The starting design was a 70-residue minibinder that laid its three strands and a helix against a largely loop-built surface of the target, a sulfotransferase domain-containing protein from Symbiodinium. All structures and binding outcomes here were predicted computationally, not measured in an assay.

Target sequence: MGERMFEGLWEVLGYNQYSVRTEPCYVKLDCRNWDSPVRFWFDFYSPEIHEEESRRAANRTLRLAGCVRNPLTMIASAYCYHHRGMEKWHPLFGRGEVVHMSPQVGLPYVAEQMTEMIENMTGLYEFERKDTLRIRYEIAVASSEGFDSEANRLLDFWLEGAQISPEDRQTALEGARIGDLHRHPGAQEPGHTNDADCEKTALRAAFAMPAPLLAKYQSFARRLGYPYTAEELLGTV

Starting design: MIDILEAEIKKTHSGSFVIYILLDNGEEYIIHQPTLEKAKAVAEDLIEYLKEDEGLKNKSFSLDNVKIIL

Computed backbone of the complex, before any changes:
Amino acid sequence: MGERMFEGLWEVLGYNQYSVRTEPCYVKLDCRNWDSPVRFWFDFYSPEIHEEESRRAANRTLRLAGCVRNPLTMIASAYCYHHRGMEKWHPLFGRGEVVHMSPQVGLPYVAEQMTEMIENMTGLYEFERKDTLRIRYEIAVASSEGFDSEANRLLDFWLEGAQISPEDRQTALEGARIGDLHRHPGAQEPGHTNDADCEKTALRAAFAMPAPLLAKYQSFARRLGYPYTAEELLGTV
Amino acid sequence: MIDILEAEIKKTHSGSFVIYILLDNGEEYIIHQPTLEKAKAVAEDLIEYLKEDEGLKNKSFSLDNVKIIL
Repeated sequence: MGERMFEGLWEVLGYNQYSVRTEPCYVKLDCRNWDSPVRFWFDFYSPEIHEEESRRAANRTLRLAGCVRNPLTMIASAYCYHHRGMEKWHPLFGRGEVVHMSPQVGLPYVAEQMTEMIENMTGLYEFERKDTLRIRYEIAVASSEGFDSEANRLLDFWLEGAQISPEDRQTALEGARIGDLHRHPGAQEPGHTNDADCEKTALRAAFAMPAPLLAKYQSFARRLGYPYTAEELLGTV
Repeated sequence: MIDILEAEIKKTHSGSFVIYILLDNGEEYIIHQPTLEKAKAVAEDLIEYLKEDEGLKNKSFSLDNVKIIL
């Protein structure tokens, strides 16, 4: 969802009045245009890499944006998705090992495999910063209005100080909307939706993880401003 | 049976690494890793998966055939 939002924006913005450096663009072309007022790219970031890139930006403004999700529900969703076996190989989960795991086994495994990525996400987005923006998955997927709200925040953030016509901005917003599954439910790839019953079962298993691992994930969720207790996420409270 | 058309690990602008593998069926693998060592390990695991589970034509393909671009 968030990746498709960014890709749609980059296709529109990169061909008009901005140079774009995206992952596809990086791989096939050197898309650096040092004369353009705005440059875009997709890359791996950690707090350490973000700090180094900020120093390298010197007299230019670096604006980092990414999608965040509640870490506890994120590992539950990841278990449910990979438990269905739709992907035969994954850099974090190997060759379908999760398919054969009960929730009690699978949640600790998934949490361990995702810890570095989620720790980086938490470190990048736990505090408000002038040079970072987090798009919240939960808002973006709740409705098309929530999607548009997050997409407009992203456009406001990235295009601050850039002169862009209302028409070009609307075209960029329409490009982002490719990622809105409420508008495009048929565009969902097979196996990329999760059963709500599986996600609830997996979330219960997450709260049964060994105490140090659970406490780590509860800390990630709290630092990102999310609910993190079983009562908040599973209970009738 | 499939064949690898391109295989590289390339240092990105941020100093991280991207694995790029293009198959002759048009499938692309684009995987970011924080270090070269991790990128090599992930690329090696992917190559072994392609050999064993997808039917790679060149059974001797290895990490030695991956271009490293620093």

At one end of the interface, binder T12, S14 and S16 hydrogen-bonded to target D43, while binder H13 lay against target W34 and W41. At the other, binder Y29, I31, V42, D45, L46 and Y49 surrounded target W89. Binder K38 and E52 formed salt bridges with target E116 and R95, respectively. Each candidate was built on and compared with the best design so far, called the reference.

The predicted binding outcome for S16A with K38V, relative to the starting reference, was a wash. Binder A16 still touched target F44 but lacked the hydroxyl that had bonded to D43. V38 gave up the salt bridge to target E116, and binder Y20 left target V27. These contacts appeared dispensable here, but the edits were not kept.

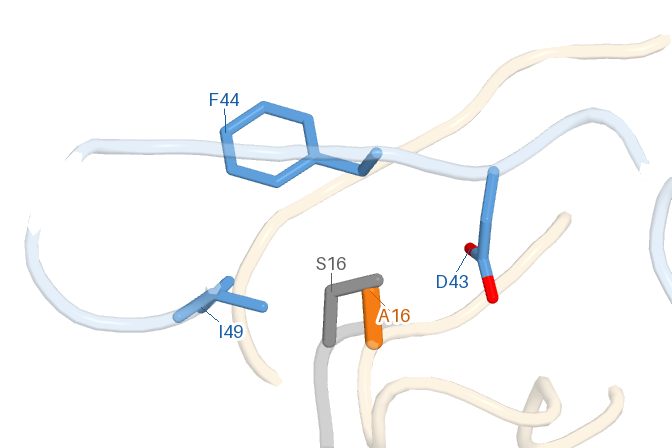
Binder edit S16A near target D43, F44 and I49, with the old side chain in gray, the new one in orange and target residues in blue. The close-ups each come from a single predicted structure, whose polar contacts are dashed; the discussion ignores those that don't recur across predictions.

Of the reference and the candidate carrying H13N, S14R and Y29I, the better predicted binder was the reference, by far. The candidate could not be placed reliably on the target. Its edits removed rings that had rested on target W34, W41 and W89 and put a long side chain beside D43, and any of these changes could have been responsible.

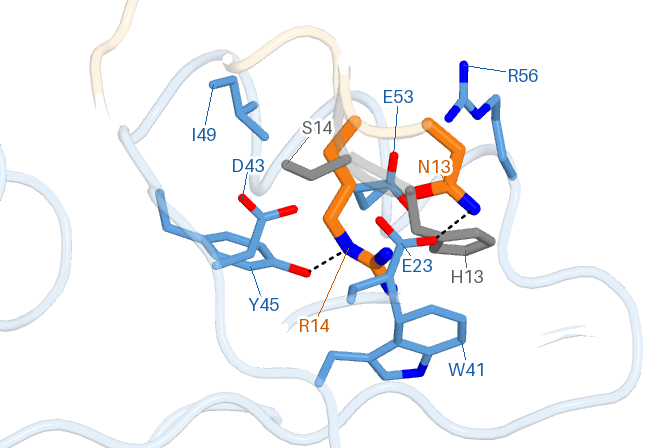
Binder edits S14R and H13N with target W41, D43, E53 and R56.

Once K10Y, S14D and I30R were made, the modelled interaction was severely undermined. Binder S14 had hydrogen-bonded to target D43, whereas D14 brought a negative charge close to it and also lay against E53. Repulsion was a plausible cause, though not an isolated one. Binder Y10 kept the contact with target Y26, position 30 remained marginal, and Y20 lost target V27.

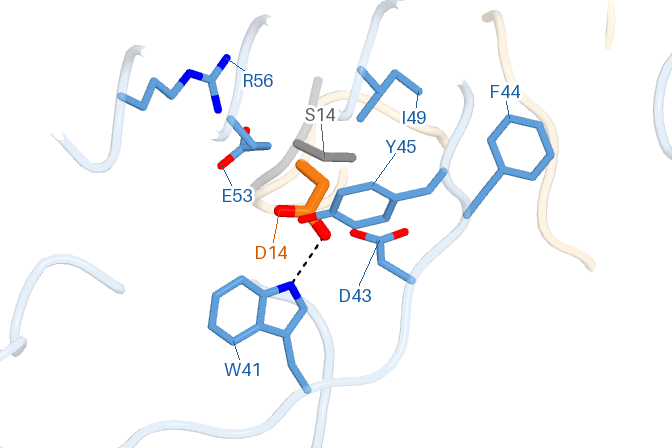
Binder edit S14D among target D43, Y45, I49 and E53.

For Q33R with E48D, the computed outcome was a draw, and the reference was retained. Binder Q33 had no stable partner, while R33 formed a salt bridge with target E116. Either acid at position 48 only grazed target R95. The binder also shifted on the target, and the added charge pair brought no evident net benefit.

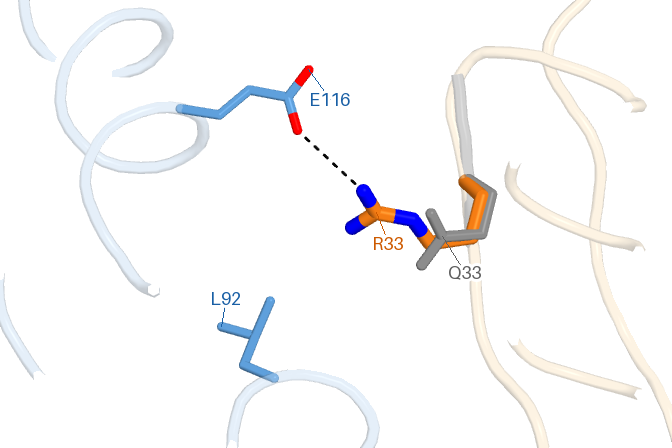
Binder edit Q33R with target L92 and E116.

Between the reference and the candidate with H32T, Y49S and E52Q, the prediction strongly favored the reference. Binder Y49 had spanned target K88, W89 and R95; the smaller serine lost K88, although it hydrogen-bonded to R95. Q52 replaced the salt bridge to R95 with a hydrogen bond, and binder position 32 moved from target D43 to F44. New contacts from binder I30 to target V27 and binder D53 to R95 did not compensate, perhaps because too much aromatic surface had gone.

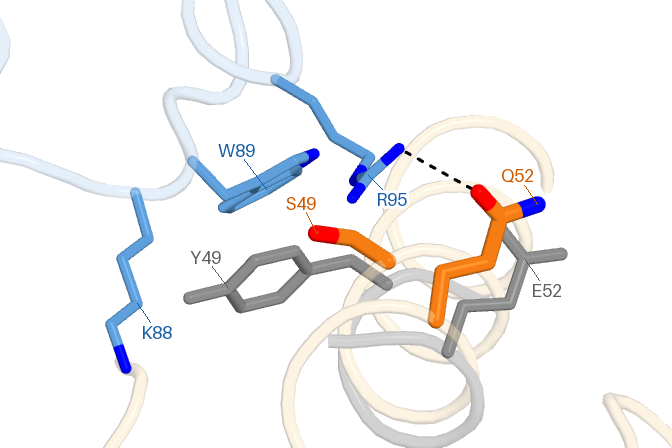
Binder edits Y49S and E52Q beside target K88, W89 and R95.

With K10L and D45N in place, the predicted interaction was preserved at about the level of the reference, which stayed unchanged. Binder N45 hydrogen-bonded to target W89 as the aspartate had, suggesting that this role required no charge. L10 loosened the contact with target Y26, while binder E52 and D53 gained contacts with target R95.

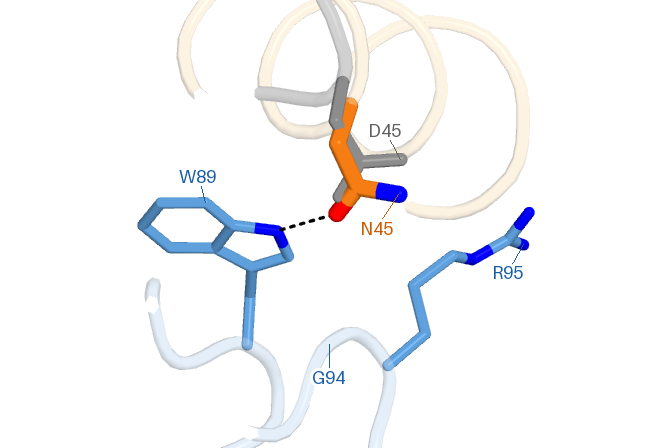
Binder edit D45N with target W89, G94 and R95.

The predicted outcome for H13Q, Y20V and V42W, set against the reference, was a large loss. The original residues had touched target W34 and W41, V27, and W89 and P91, respectively. Tryptophan may have been too bulky for the valine's place beside W89, but no dependable arrangement of the complex emerged to show this.

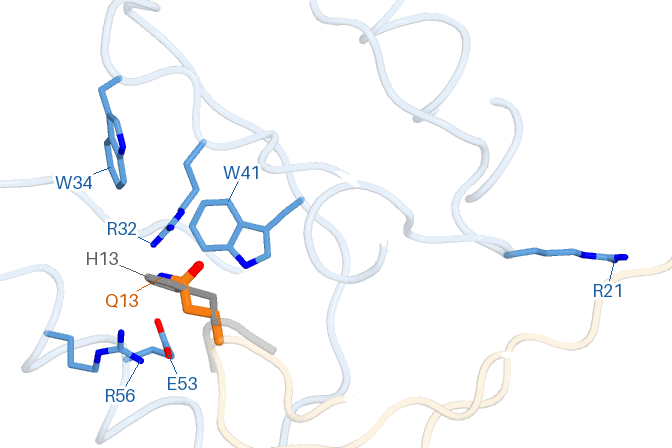
Binder edit H13Q near target W34, W41, E53 and R56.

Of the reference and the K10R, L46V and Y49Q candidate, the reference was expected to bind far better. Binder K10 had rested on target Y26, and L46 and Y49 on W89. The candidate's position was uncertain, so the idea that a shorter side chain and a missing ring left W89 poorly covered remained an inference.

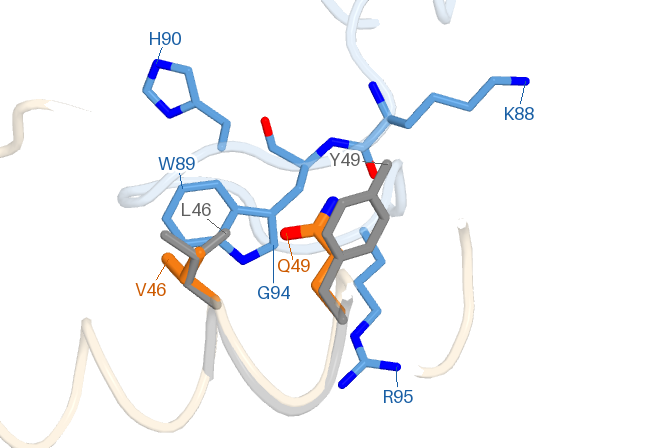
Binder edits Y49Q and L46V, overlaid on the reference pose, with target K88, W89 and R95.

Once H13P, S14G and K38R were introduced, the predicted interaction was strengthened, and this candidate became the reference. Binder P13 lay against target C25 and W41, giving up histidine's contacts with W34 and R56. G14 kept the backbone hydrogen bond to target D43, and R38 kept the salt bridge to E116. Rigid proline followed by flexible glycine often suits a tight turn and may have settled this loop, although no edit was tested alone.

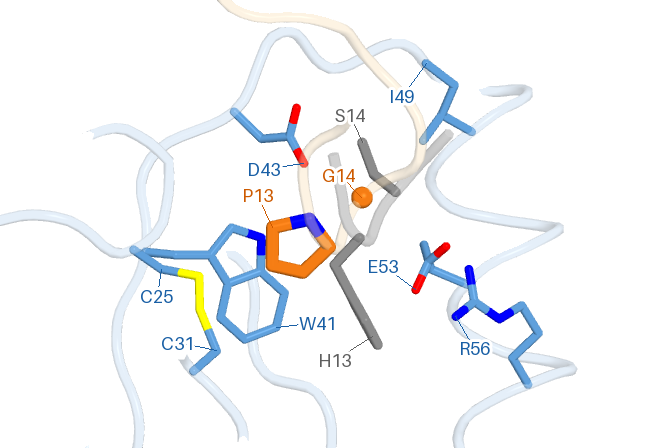
Binder edits H13P and S14G with target C25, W41, D43 and R56.

Against the new reference, D45L with L46V produced a large predicted loss. Binder D45 had hydrogen-bonded to target W89 and, in this reference, paired with R95, while L46 had leaned on W89. No reliable binding geometry was found. Leucine could supply neither polar contact, but L46V had also appeared in an earlier large loss, so both edits remained suspect.

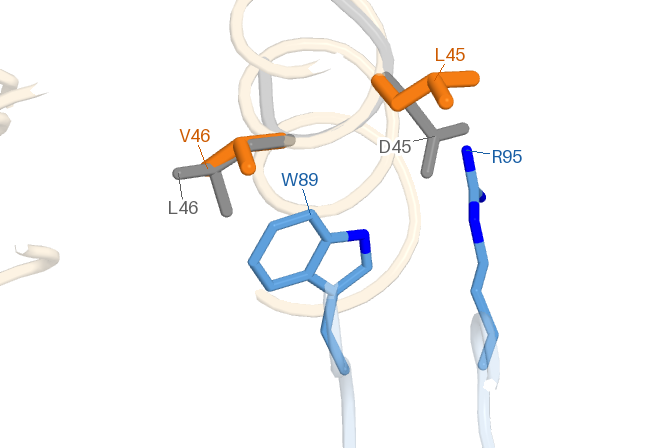
Binder edits D45L and L46V, overlaid on the reference pose, beside target W89 and R95.

Between the reference and the candidate with P13T and V18R, the better modelled binder was the reference. Binder T13 retained target W41 but lost C25. V18 had rested on target Y26, whereas R18 found no lasting partner. Both edits traded nonpolar packing for a more polar side chain, which probably accounted for the decline.

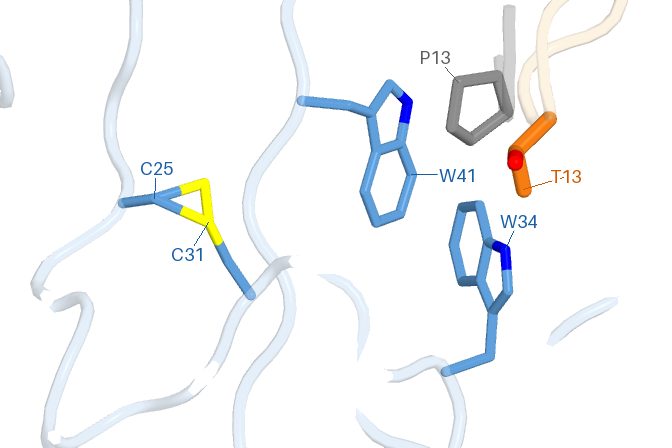
Binder edit P13T near target C25, C31, W34 and W41.

After T12K, Y29N and V42Y, the computed interaction was greatly weakened, and the candidate had no well-defined placement. T12K removed a hydroxyl that had bonded to target D43. The other edits altered the packing around target W89, shrinking one side chain and enlarging another. With both ends of the interface disturbed, the cause could not be assigned.

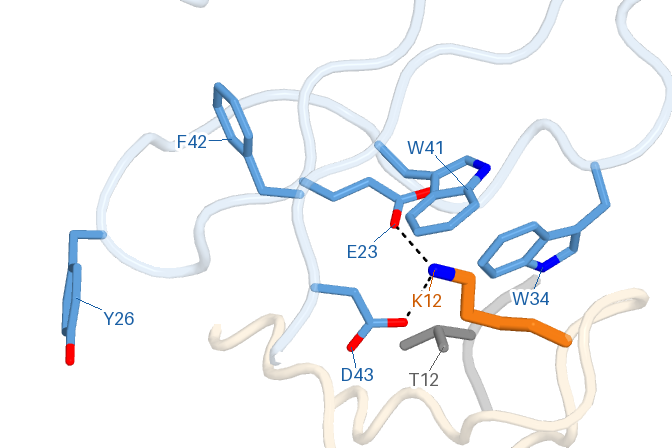
Binder edit T12K with target Y26, W41, F42 and D43.

The predicted outcome for P13R, S16T and R38K, compared with the reference, was a loss. Binder R13 left target C25 but kept W41, gaining a salt bridge to E53 and a backbone hydrogen bond to R56. T16 held target D43 and added F44, K38 still paired with target E116, and binder V42 reached target P91. These contacts did not explain the decline; losing proline's constraint on the loop was one possibility.

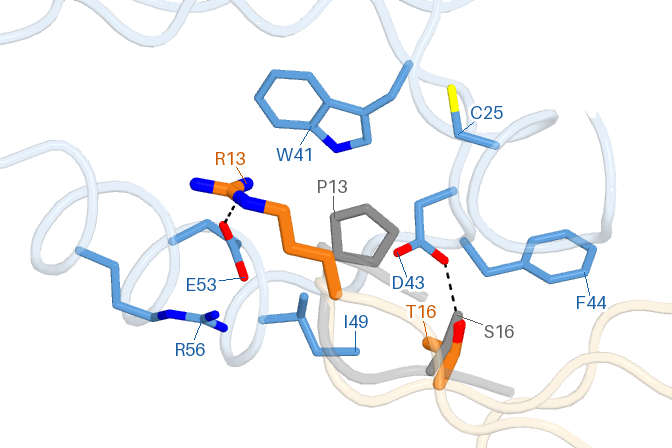
Binder edits P13R and S16T among target C25, W41, D43, F44, E53 and R56.

Of the reference and the K10R, S16T and Y20W candidate, the better predicted binder was the candidate, which was carried forward. In the reference, binder Y20 had lacked a stable contact; the larger W20 reached target V27 and K28. T16 kept the hydrogen bond to target D43 and added packing against D43 and I49, while R10 lay on target Y26 where lysine had only brushed L29. Binder V18 and H32 also gained target V27 and F42, respectively. Broader packing probably helped, though K10R and S16T had each appeared in a losing candidate and Y20W was not isolated.

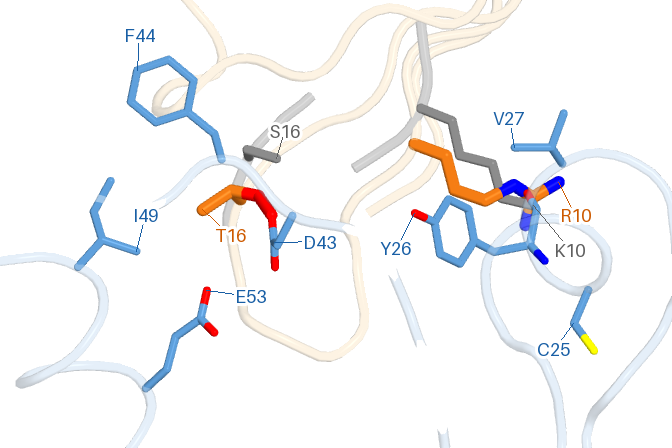
Binder edits S16T and K10R with target Y26, V27, D43 and I49.

Once E8L and E27K were made, the modelled interaction was strengthened, and both edits were kept. Neither binder glutamate had engaged the target consistently. L8 only skimmed target V27, and K27 still had no partner, so direct contacts offered little explanation. Removing negative charge or stabilizing the binder's strands may have contributed.

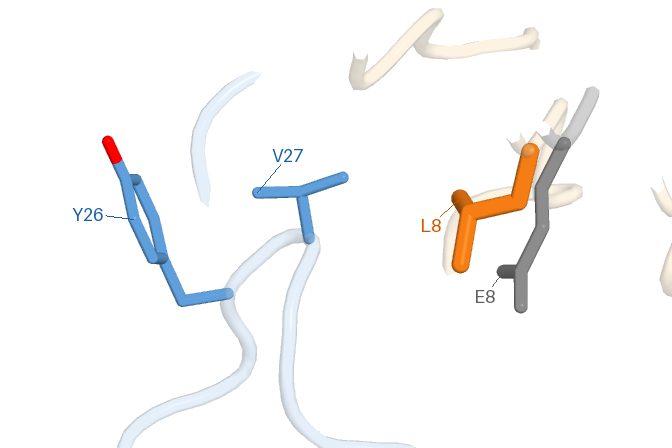
Binder edit E8L near target Y26 and V27.

That candidate was the best design overall. It carried E8L, K10R, H13P, S14G, S16T, Y20W, E27K and K38R, and was predicted to bind far better than the starting design, with a confidently modelled interface.

Final design: MIDILEALIRKTPGGTFVIWILLDNGKEYIIHQPTLERAKAVAEDLIEYLKEDEGLKNKSFSLDNVKIIL

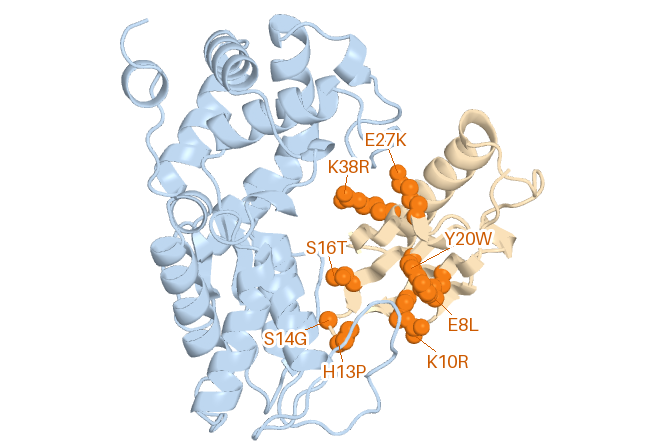
The whole final complex, with the target in pale blue, the binder in pale orange and side chains that differ from the start as orange spheres.

Taken together, the predictions favored a binder that held both target D43 and W89. Around D43, they favored hydroxyl-bearing residues at binder positions 12 and 16, although alanine at 16 was tolerated, with proline at 13 against target C25 and W41, glycine at 14, and H32 along target F42 to F44. Around W89, they favored retaining the aromatic and aliphatic side chains of binder Y29, I31, V42, L46 and Y49, with aspartate or asparagine at 45 for hydrogen bonding. In the best design, binder V18, W20 and I30 covered target V27, and R10 bonded to its backbone. Salt bridges joined binder E28 to target K28, R38 to target E116, and E52 and D53 to target R95, though candidates that lost or added a bridge to E116 changed little.

The predictions disfavored candidates with a charged residue at binder position 12, 14 or 18, a replacement for P13, a bulky aromatic at 42, a nonpolar residue at 45, or smaller side chains at 29, 46 and 49. Because those edits always came in combination, each was a reason for caution rather than an established cause.